# Editing an antibody Fv against secreted frizzled-related protein 2

The target is the NTR domain of mouse secreted frizzled-related protein 2: CEACKTKNEDDNDIMETLCKNDFALKIKVKEITYINRDTKIILETKSKTIYKLNGVSERDLKKSVLWLKDSLQCTCEEMNDINAPYLVMGQKQGGELVITSVKRWQKGQREFKRISRSIRKLQC

The starting Fv, with heavy (HC) and light (LC) chains each numbered sequentially: VH: EVQLVQSGAEVKKPGESLKISCKGSGYTFTDYEMGWVRQMPGKGLEWMGYIYAGESDIRYSEKFKVQVTISADKSISTAYLQWSSLKASDTAMYYCARLDFISPFTLIMDVWGQGTLVTVSS VL: DIVMTQTPLSLSVTPGQPASISCRSSQSLQRVPIYNLLHWYLQKPGQSPQLLIYEASNRFSGVPDRFSGSGSGTDFTLKISRVEAEDVGVYYCMQDRGIPFTFGQGTKVEIK

Predicted complex (target, then binder):
Amino acid sequence: CEACKTKNEDDNDIMETLCKNDFALKIKVKEITYINRDTKIILETKSKTIYKLNGVSERDLKKSVLWLKDSLQCTCEEMNDINAPYLVMGQKQGGELVITSVKRWQKGQREFKRISRSIRKLQC
Amino acid sequence: EVQLVQSGAEVKKPGESLKISCKGSGYTFTDYEMGWVRQMPGKGLEWMGYIYAGESDIRYSEKFKVQVTISADKSISTAYLQWSSLKASDTAMYYCARLDFISPFTLIMDVWGQGTLVTVSS
Amino acid sequence: DIVMTQTPLSLSVTPGQPASISCRSSQSLQRVPIYNLLHWYLQKPGQSPQLLIYEASNRFSGVPDRFSGSGSGTDFTLKISRVEAEDVGVYYCMQDRGIPFTFGQGTKVEIK
Repeated sequence: CEACKTKNEDDNDIMETLCKNDFALKIKVKEITYINRDTKIILETKSKTIYKLNGVSERDLKKSVLWLKDSLQCTCEEMNDINAPYLVMGQKQGGELVITSVKRWQKGQREFKRISRSIRKLQC
Repeated sequence: EVQLVQSGAEVKKPGESLKISCKGSGYTFTDYEMGWVRQMPGKGLEWMGYIYAGESDIRYSEKFKVQVTISADKSISTAYLQWSSLKASDTAMYYCARLDFISPFTLIMDVWGQGTLVTVSS
Repeated sequence: DIVMTQTPLSLSVTPGQPASISCRSSQSLQRVPIYNLLHWYLQKPGQSPQLLIYEASNRFSGVPDRFSGSGSGTDFTLKISRVEAEDVGVYYCMQDRGIPFTFGQGTKVEIK
């Protein structure tokens, strides 16, 4: 599962990853459901922080559902802790929000501010 | 306790230089932006600009860009607002305010200094 | 620059009665769908400004629940359900959607 393997923390890497994706969210996982070859991730409704939306509507976000595609062989240790926050990035594909990158949120306020300043500078 | 303490009131003549200060305490100075806001006598609030001392990143309102210089000395947690040549129209109250990201897109001014009254009279 | 227009510019209110202040921006204050970059500040007589409401509708820490904000896009409202003597001062809306950040003209709220 490629989404679970990439962990980039350099400011230039963050801006590049933000530009490649339609959304970037800090989330907590409420529930994980396996459907066919995919994983359906249901989000806690009150814990979402939006860092980027491009072509992703408020209605899309209110569904509170993200997908990991082709995840049958995926051991995503990054998302096993339901109570932990995660930074997820992804793309809108066929009306669904598909995760392309996930990492565990570990650095509190300093990481929040670093990402927020990068977003205000963002030019794609 | 987070505090912003500004330098005292100034009475100046046109053409004189001035540098007023805003000292932050109770937080990591380099983790926050510091903004400056002008209030002319009997008037509303005007945002002048801010500095992020952590990266020496400065943003100005275009109106004030050539009139003032914003700077900081992070070794003493102090931001500055400076004029090279004061005009009578610079008479105003000047506030510093700490800016904080409360969401990825929102900078709020969560802590304000007490203000520095600058009077420029001929 | 984004122009912020407040109405009314002055209010005289009997204690215990409601007050409502309107703020209109010259362009949308949404950067993404759910964030309205509009904030309300109060400057009490002789004091520095203080934050009341951020992102249109969220009360800042310590702000009484008689203060509420609403609106989106270009039209915003601050309401005080029951005005108290300590609520006297000048209320400003402010946007940080774009540089320069800009304030409305202010609405002076007085008792009586």

All structures and effects on binding here are a model's predictions, plausible perhaps, but not measured.

## Step 1: LC Asp96 to Glu

In our computational screen, LC Asp96 to Glu is predicted to leave binding about the same. In CDR-L3, the aspartate forms a salt bridge and a backbone hydrogen bond with target Arg120. Glutamate, one methylene longer, keeps the salt bridge and trades the hydrogen bond for packing. The conserved charge probably explains the tolerance. The starting Fv remains the working design.

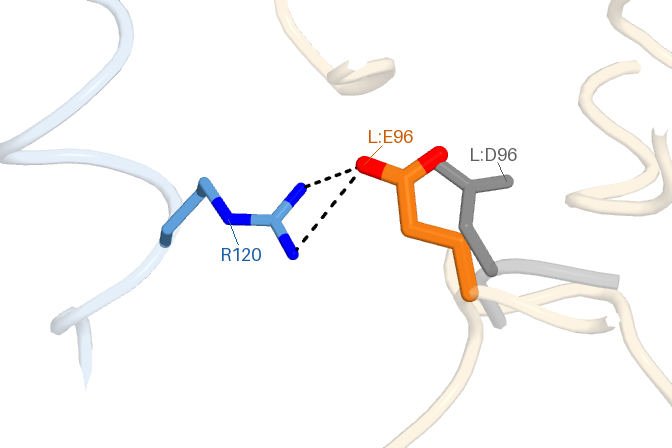
LC Asp96 to Glu beside target Arg120, with the old side chain gray, the new one orange and the target blue. Dashes in these pictures mark polar contacts in a single prediction; the text counts only contacts that most of the models share.

## Step 2: HC Asp100 to Trp

Modeling suggests that, with HC Asp100 to Trp, the binder loses much of its affinity. This CDR-H3 aspartate pairs with target Lys113, whereas the tryptophan variant cannot be placed reliably. A bulky, neutral ring likely removes the attraction and may crowd the site as well. The aspartate stays.

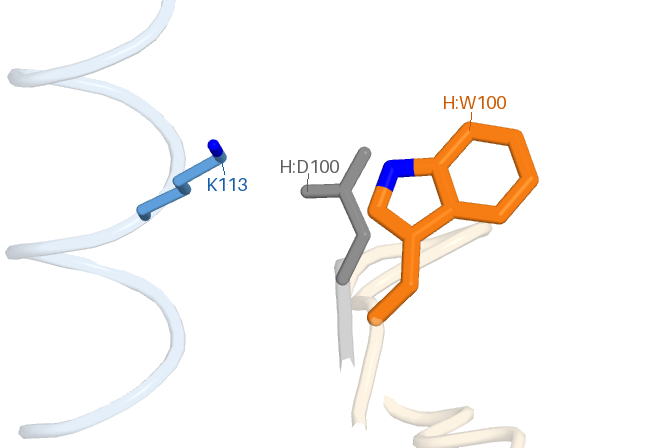
HC Asp100 to Trp, shown with target Lys113.

## Step 3: HC Tyr52 to Phe, HC Ser103 to Gly, LC Ile34 to Val

Following HC Tyr52 to Phe, HC Ser103 to Gly and LC Ile34 to Val, predicted affinity increases over the working design. Each edit trims a side chain without changing its partners. HC Phe52 still lies against target Arg117, HC Gly103 still grazes target Phe112 and Ser116, and LC Val34 still meets target Ile50 and Glu58.

Elsewhere, HC Glu55 no longer sits near the like charge of target Asp11, which may help, although HC Pro104 loses some packing. No single edit can be credited, and all three are carried forward.

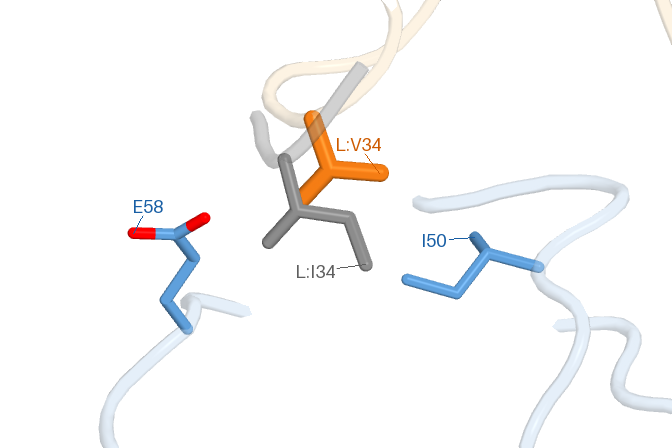
LC Ile34 to Val, with target Ile50 and Glu58.

## Step 4: HC Leu99 to Gly

HC Leu99 to Gly is predicted to strengthen binding slightly. Neither residue at this CDR-H3 position makes lasting contact with the target. Further along the loop, HC Gly103 gains a backbone hydrogen bond to target Ser116, while in CDR-H1, HC Tyr32 stops packing against target Lys113. Any benefit is presumably indirect. The glycine joins the working design.

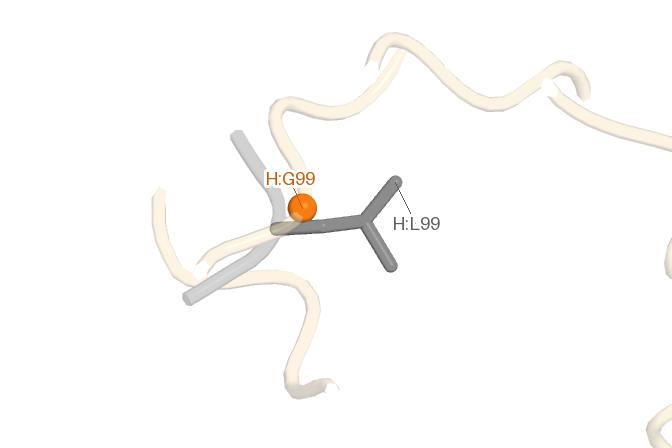
HC Leu99 to Gly, with no target residue near enough to draw.

## Step 5: HC Gly103 to Ser, LC Val32 to Ile, LC Val34 to Leu

Modeling suggests that, with HC Gly103 to Ser, LC Val32 to Ile and LC Val34 to Leu, the binder loses a great deal of affinity. HC Ser103 gives up the backbone hydrogen bond to target Ser116. In CDR-L1, both new residues still touch target Ile50, but LC Ile32 shifts from target Lys52 to Leu53, and LC Leu34 reaches target Glu58.

HC Phe101 also loses its packing against target Lys113 and Arg120. The added bulk may unsettle the fit, though the individual effects cannot be separated. None of the edits is kept.

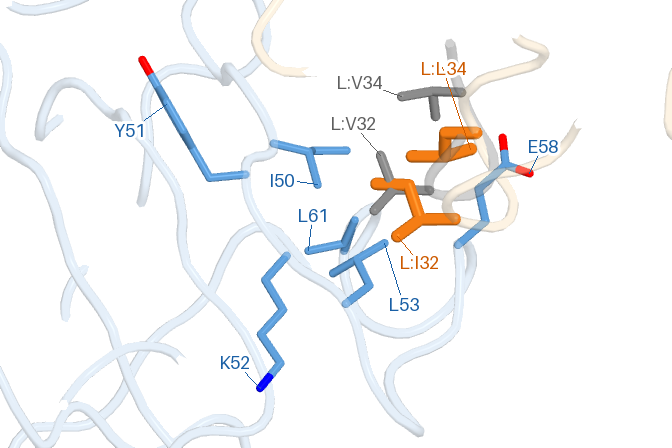
LC Val32 to Ile and LC Val34 to Leu, near target residues including Ile50, Lys52, Leu53 and Glu58.

## Step 6: LC Arg97 to Lys

After LC Arg97 to Lys, computed affinity is roughly maintained. This CDR-L3 position has no stable target partner before or after, and the edit conserves its positive charge, which may be why little changes. The working design keeps arginine.

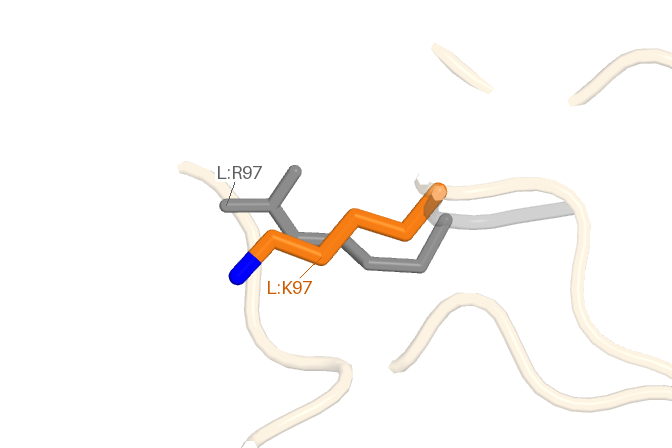
LC Arg97 to Lys, with no target residue within drawing range.

## Step 7: LC Arg31 to Phe

In our screen, LC Arg31 to Phe is predicted to weaken binding. The CDR-L1 arginine only brushes target Ile119, whereas phenylalanine rests against target Arg120. Some CDR-H3 packing is gained too, but HC Phe101 parts from target Lys113, HC Gly103 from target Ser116 and LC Val32 from target Ile50. The new packing apparently does not pay for the rearrangement, and the edit is dropped.

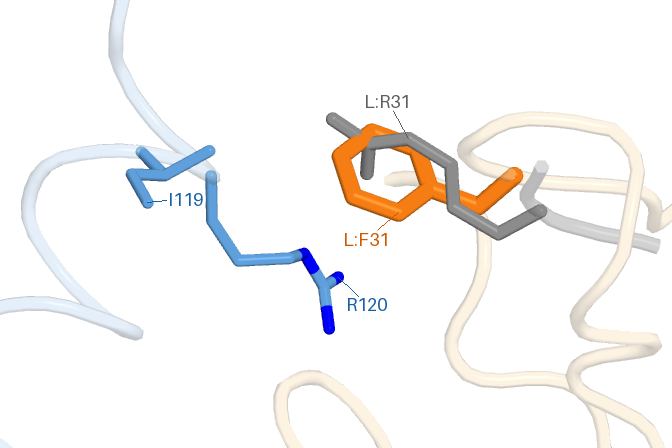
LC Arg31 to Phe, with target Ile119 and Arg120.

## Step 8: HC Arg59 to Trp, HC Pro104 to Phe, LC Tyr35 to Phe

With HC Arg59 to Trp, HC Pro104 to Phe and LC Tyr35 to Phe, modeling suggests a large loss of affinity. Beforehand, HC Arg59 skims target Lys121, while HC Pro104 lies against target Thr49 and Tyr51 and makes a backbone hydrogen bond with target Ser116. LC Tyr35 packs against target Ile50 and hydrogen bonds to its backbone.

The variant's placement is too uncertain to read new contacts. Extra bulk, a less constrained CDR-H3 and the missing tyrosine hydroxyl could each contribute. All three edits are discarded.

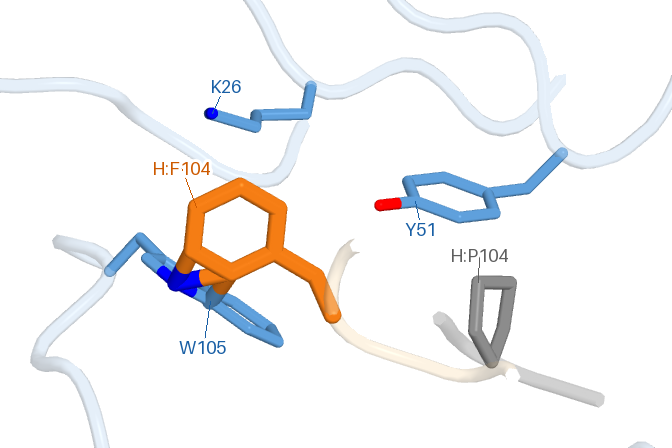
HC Pro104 to Phe, with the old binder laid onto the new pose near target Lys26, Tyr51 and Trp105.

## Step 9: HC Gly103 to Leu, LC Pro33 to Val, LC Asp96 to Ser

Following HC Gly103 to Leu, LC Pro33 to Val and LC Asp96 to Ser, predicted affinity decreases. HC Leu103 loses the backbone hydrogen bond to target Ser116 and only grazes target Phe112. LC Val33 lacks the proline's packing against target Leu53 and Glu58, and LC Ser96 lets go of target Arg120.

That arginine finds new partners in HC Glu33 and HC Tyr50. Removing the LC acid is a plausible cost, but it is not tested alone. The working design is unchanged.

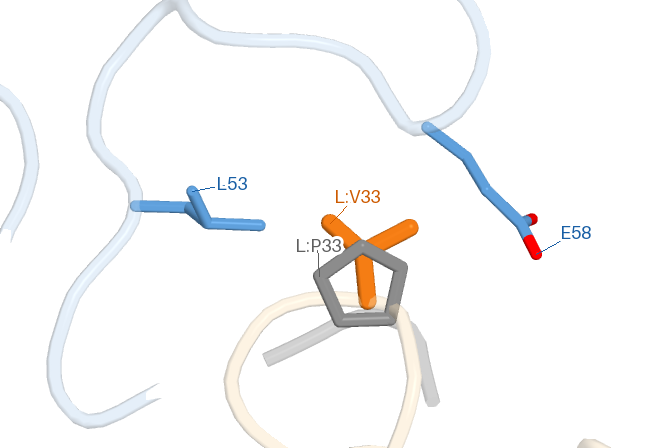
LC Pro33 to Val, with target Leu53 and Glu58.

## Step 10: LC Phe101 to Tyr

LC Phe101 to Tyr is predicted to leave binding essentially unchanged. In CDR-L3, a glancing contact with target Arg120 becomes a hydrogen bond. However, HC Asp31 and HC Gly103 lose backbone hydrogen bonds to target Arg117 and Ser116, respectively, so gains and losses may cancel. Phenylalanine stays.

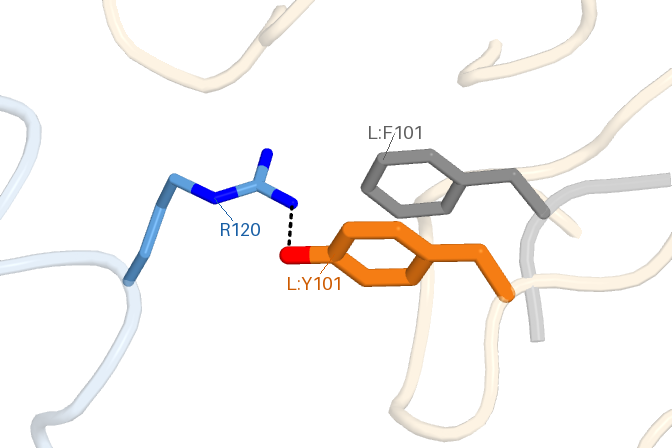
LC Phe101 to Tyr beside target Arg120.

## Step 11: HC Phe52 to Tyr

Modeling suggests that, with HC Phe52 to Tyr, the binder retains its affinity. Either ring at this CDR-H2 position lies against target Arg117. HC Glu55 again approaches target Asp11, at no evident net cost. This reversal suggests that removing the hydroxyl is not, by itself, the source of the gain in step 3. The working design keeps phenylalanine.

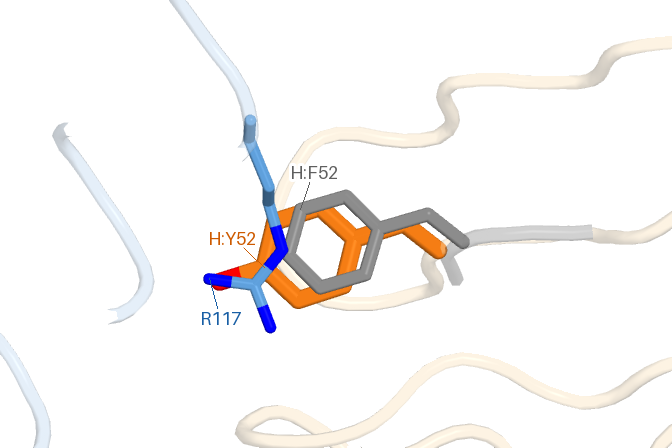
HC Phe52 to Tyr beside target Arg117.

## Step 12: HC Phe101 to Thr

After HC Phe101 to Thr, computed affinity stays close to that of the working design. The CDR-H3 ring spans target Lys113, Ser116, Arg117 and Arg120. The smaller threonine keeps the packing against target Lys113 and hydrogen bonds to target Arg120, which also gains a salt bridge with HC Glu33. Polar contacts seem able to stand in for the ring here, but the edit is not adopted.

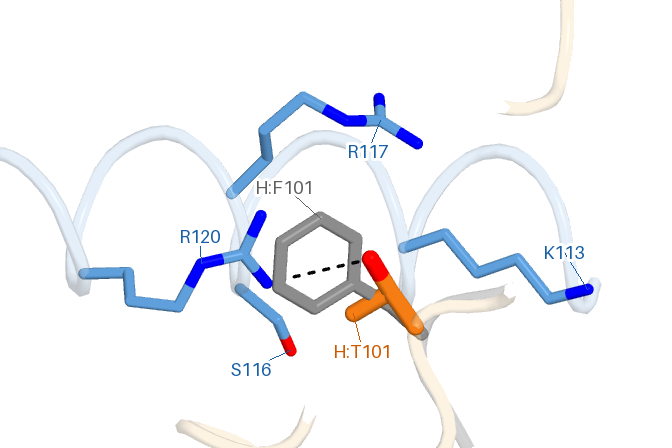
HC Phe101 to Thr, with target Lys113, Ser116, Arg117 and Arg120.

## Step 13: LC Pro33 to Asp

In our screen, LC Pro33 to Asp is predicted to strengthen binding. The CDR-L1 proline touches target Leu53 and Glu58, while the aspartate has no persistent partner, so the contacts do not explain the gain. A freer backbone, or added negative charge facing a largely basic site, might contribute. The aspartate enters the working design.

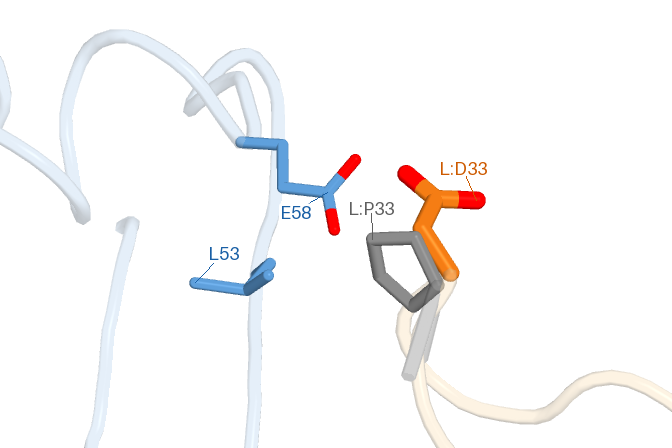
LC Pro33 to Asp, with target Leu53 and Glu58.

## Step 14: LC Tyr35 to Leu

Modeling suggests that, with LC Tyr35 to Leu, the binder loses affinity sharply. Leucine still packs against target Ile50, but its side chain cannot hydrogen bond to that residue's backbone. Heavy chain contacts shift too, with HC Phe101 leaving target Lys113 and Ser116. Hydrophobic contact alone appears insufficient at this CDR-L1 position, and the tyrosine is retained.

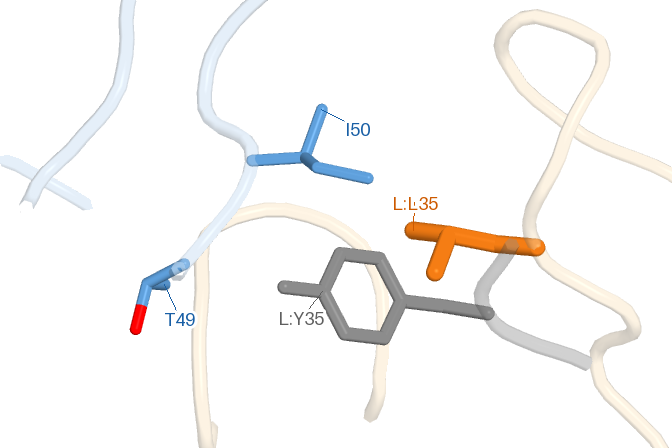
LC Tyr35 to Leu, with target Thr49 and Ile50.

## Step 15: HC Ile108 to Val, LC Gln30 to Glu, LC Arg31 to Val

Following HC Ile108 to Val, LC Gln30 to Glu and LC Arg31 to Val, predicted affinity is about the same. Of the old residues, only LC Arg31 even brushes the target, at Ile119, and none of the new ones engages it steadily. Unlike the phenylalanine in step 7, LC Val31 stays clear of target Arg120, which may explain its tolerance. These edits are left behind.

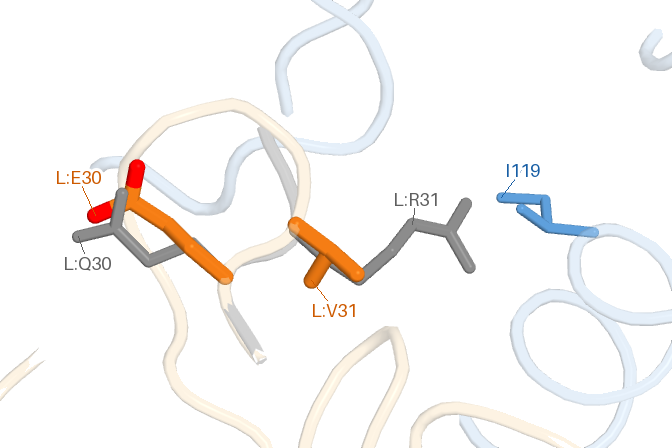
LC Arg31 to Val and LC Gln30 to Glu, with target Ile119.

## Step 16: LC Tyr35 to Phe

LC Tyr35 to Phe is predicted to weaken binding greatly. Without the hydroxyl, the ring loses both its hydrogen bond and its packing with target Ile50, and meets target Thr49 and Tyr51 instead. HC Pro104 loses its hold on target Thr49 and Ser116, and HC Glu55 its salt bridge to target Lys121.

Together with step 14, this points to the hydroxyl as an anchor that positions the binder. Its loss might also suffice to explain step 8. Tyrosine stays.

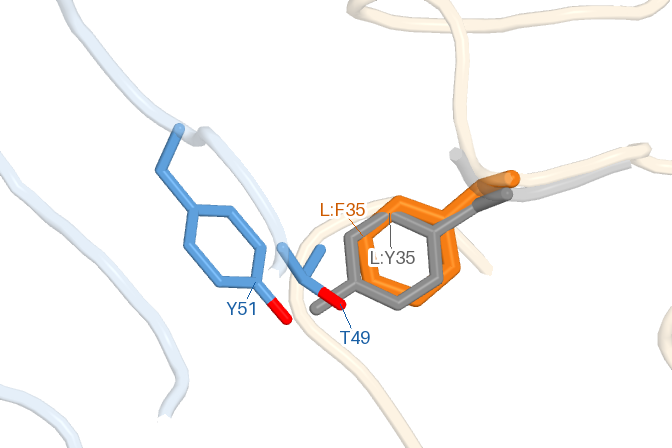
LC Tyr35 to Phe, with the old binder laid onto the new pose near target Thr49 and Tyr51.

## Step 17: HC Gly99 to Leu

Modeling suggests that, with HC Gly99 to Leu, the binder keeps about the same affinity. Neither residue holds the target directly. The backbone hydrogen bond between HC Gly103 and target Ser116 disappears without a clear penalty, so the slight gain in step 4 deserves caution. The working design keeps glycine.

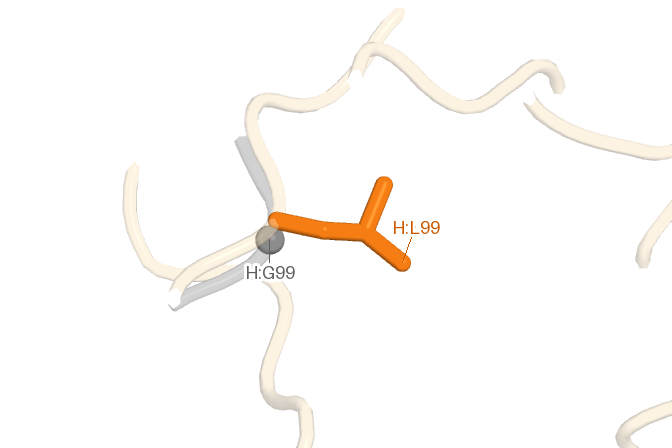
HC Gly99 to Leu, with no target residue close enough to show.

## The resulting design

The best design overall is the working design from step 13: VH: EVQLVQSGAEVKKPGESLKISCKGSGYTFTDYEMGWVRQMPGKGLEWMGYIFAGESDIRYSEKFKVQVTISADKSISTAYLQWSSLKASDTAMYYCARGDFIGPFTLIMDVWGQGTLVTVSS VL: DIVMTQTPLSLSVTPGQPASISCRSSQSLQRVDVYNLLHWYLQKPGQSPQLLIYEASNRFSGVPDRFSGSGSGTDFTLKISRVEAEDVGVYYCMQDRGIPFTFGQGTKVEIK

It carries HC Tyr52 to Phe, HC Leu99 to Gly, HC Ser103 to Gly, LC Pro33 to Asp and LC Ile34 to Val. It is predicted to bind far better than the starting Fv, with moderate confidence in the modeled interface.

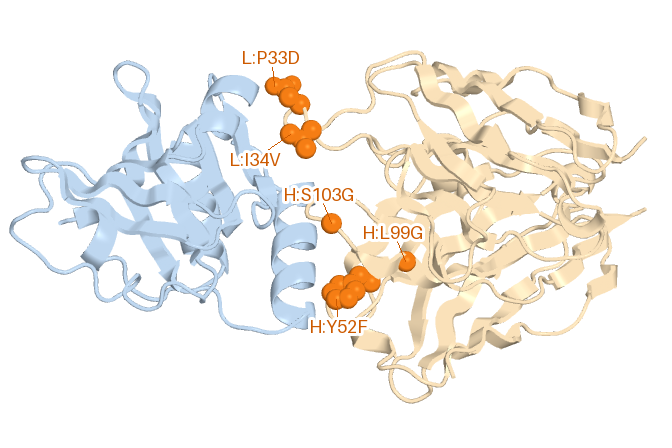
The whole final complex, with the target pale blue, the binder pale orange and the changed side chains as orange spheres.

## What this target wants from a binder

The predictions favor acidic side chains facing the target's basic helical surface. HC Asp31 pairs with target Arg110, HC Asp100 with target Lys113, HC Glu33 with target Arg117, LC Asp96 with target Arg120, and HC Glu55 and Asp57 with target Lys121. Only HC Asp100 and LC Asp96 are probed directly, and the latter accepts glutamate.

Along the target's strand, they favor LC Tyr35, whose hydroxyl reaches the backbone of target Ile50, supported by compact valines at LC 32 and 34. Aspartate is preferred to proline at LC 33. HC Pro104 and Phe105 bridge strand and helix, and glycine appears to suit HC 103, though it is never tested alone. HC 52 and LC 101 accept phenylalanine or tyrosine, and HC 101 accepts phenylalanine or threonine.

The predictions argue against removing the LC Tyr35 hydroxyl, putting tryptophan at HC 100 or phenylalanine at LC 31, and enlarging HC 103, LC 32 and LC 34 together.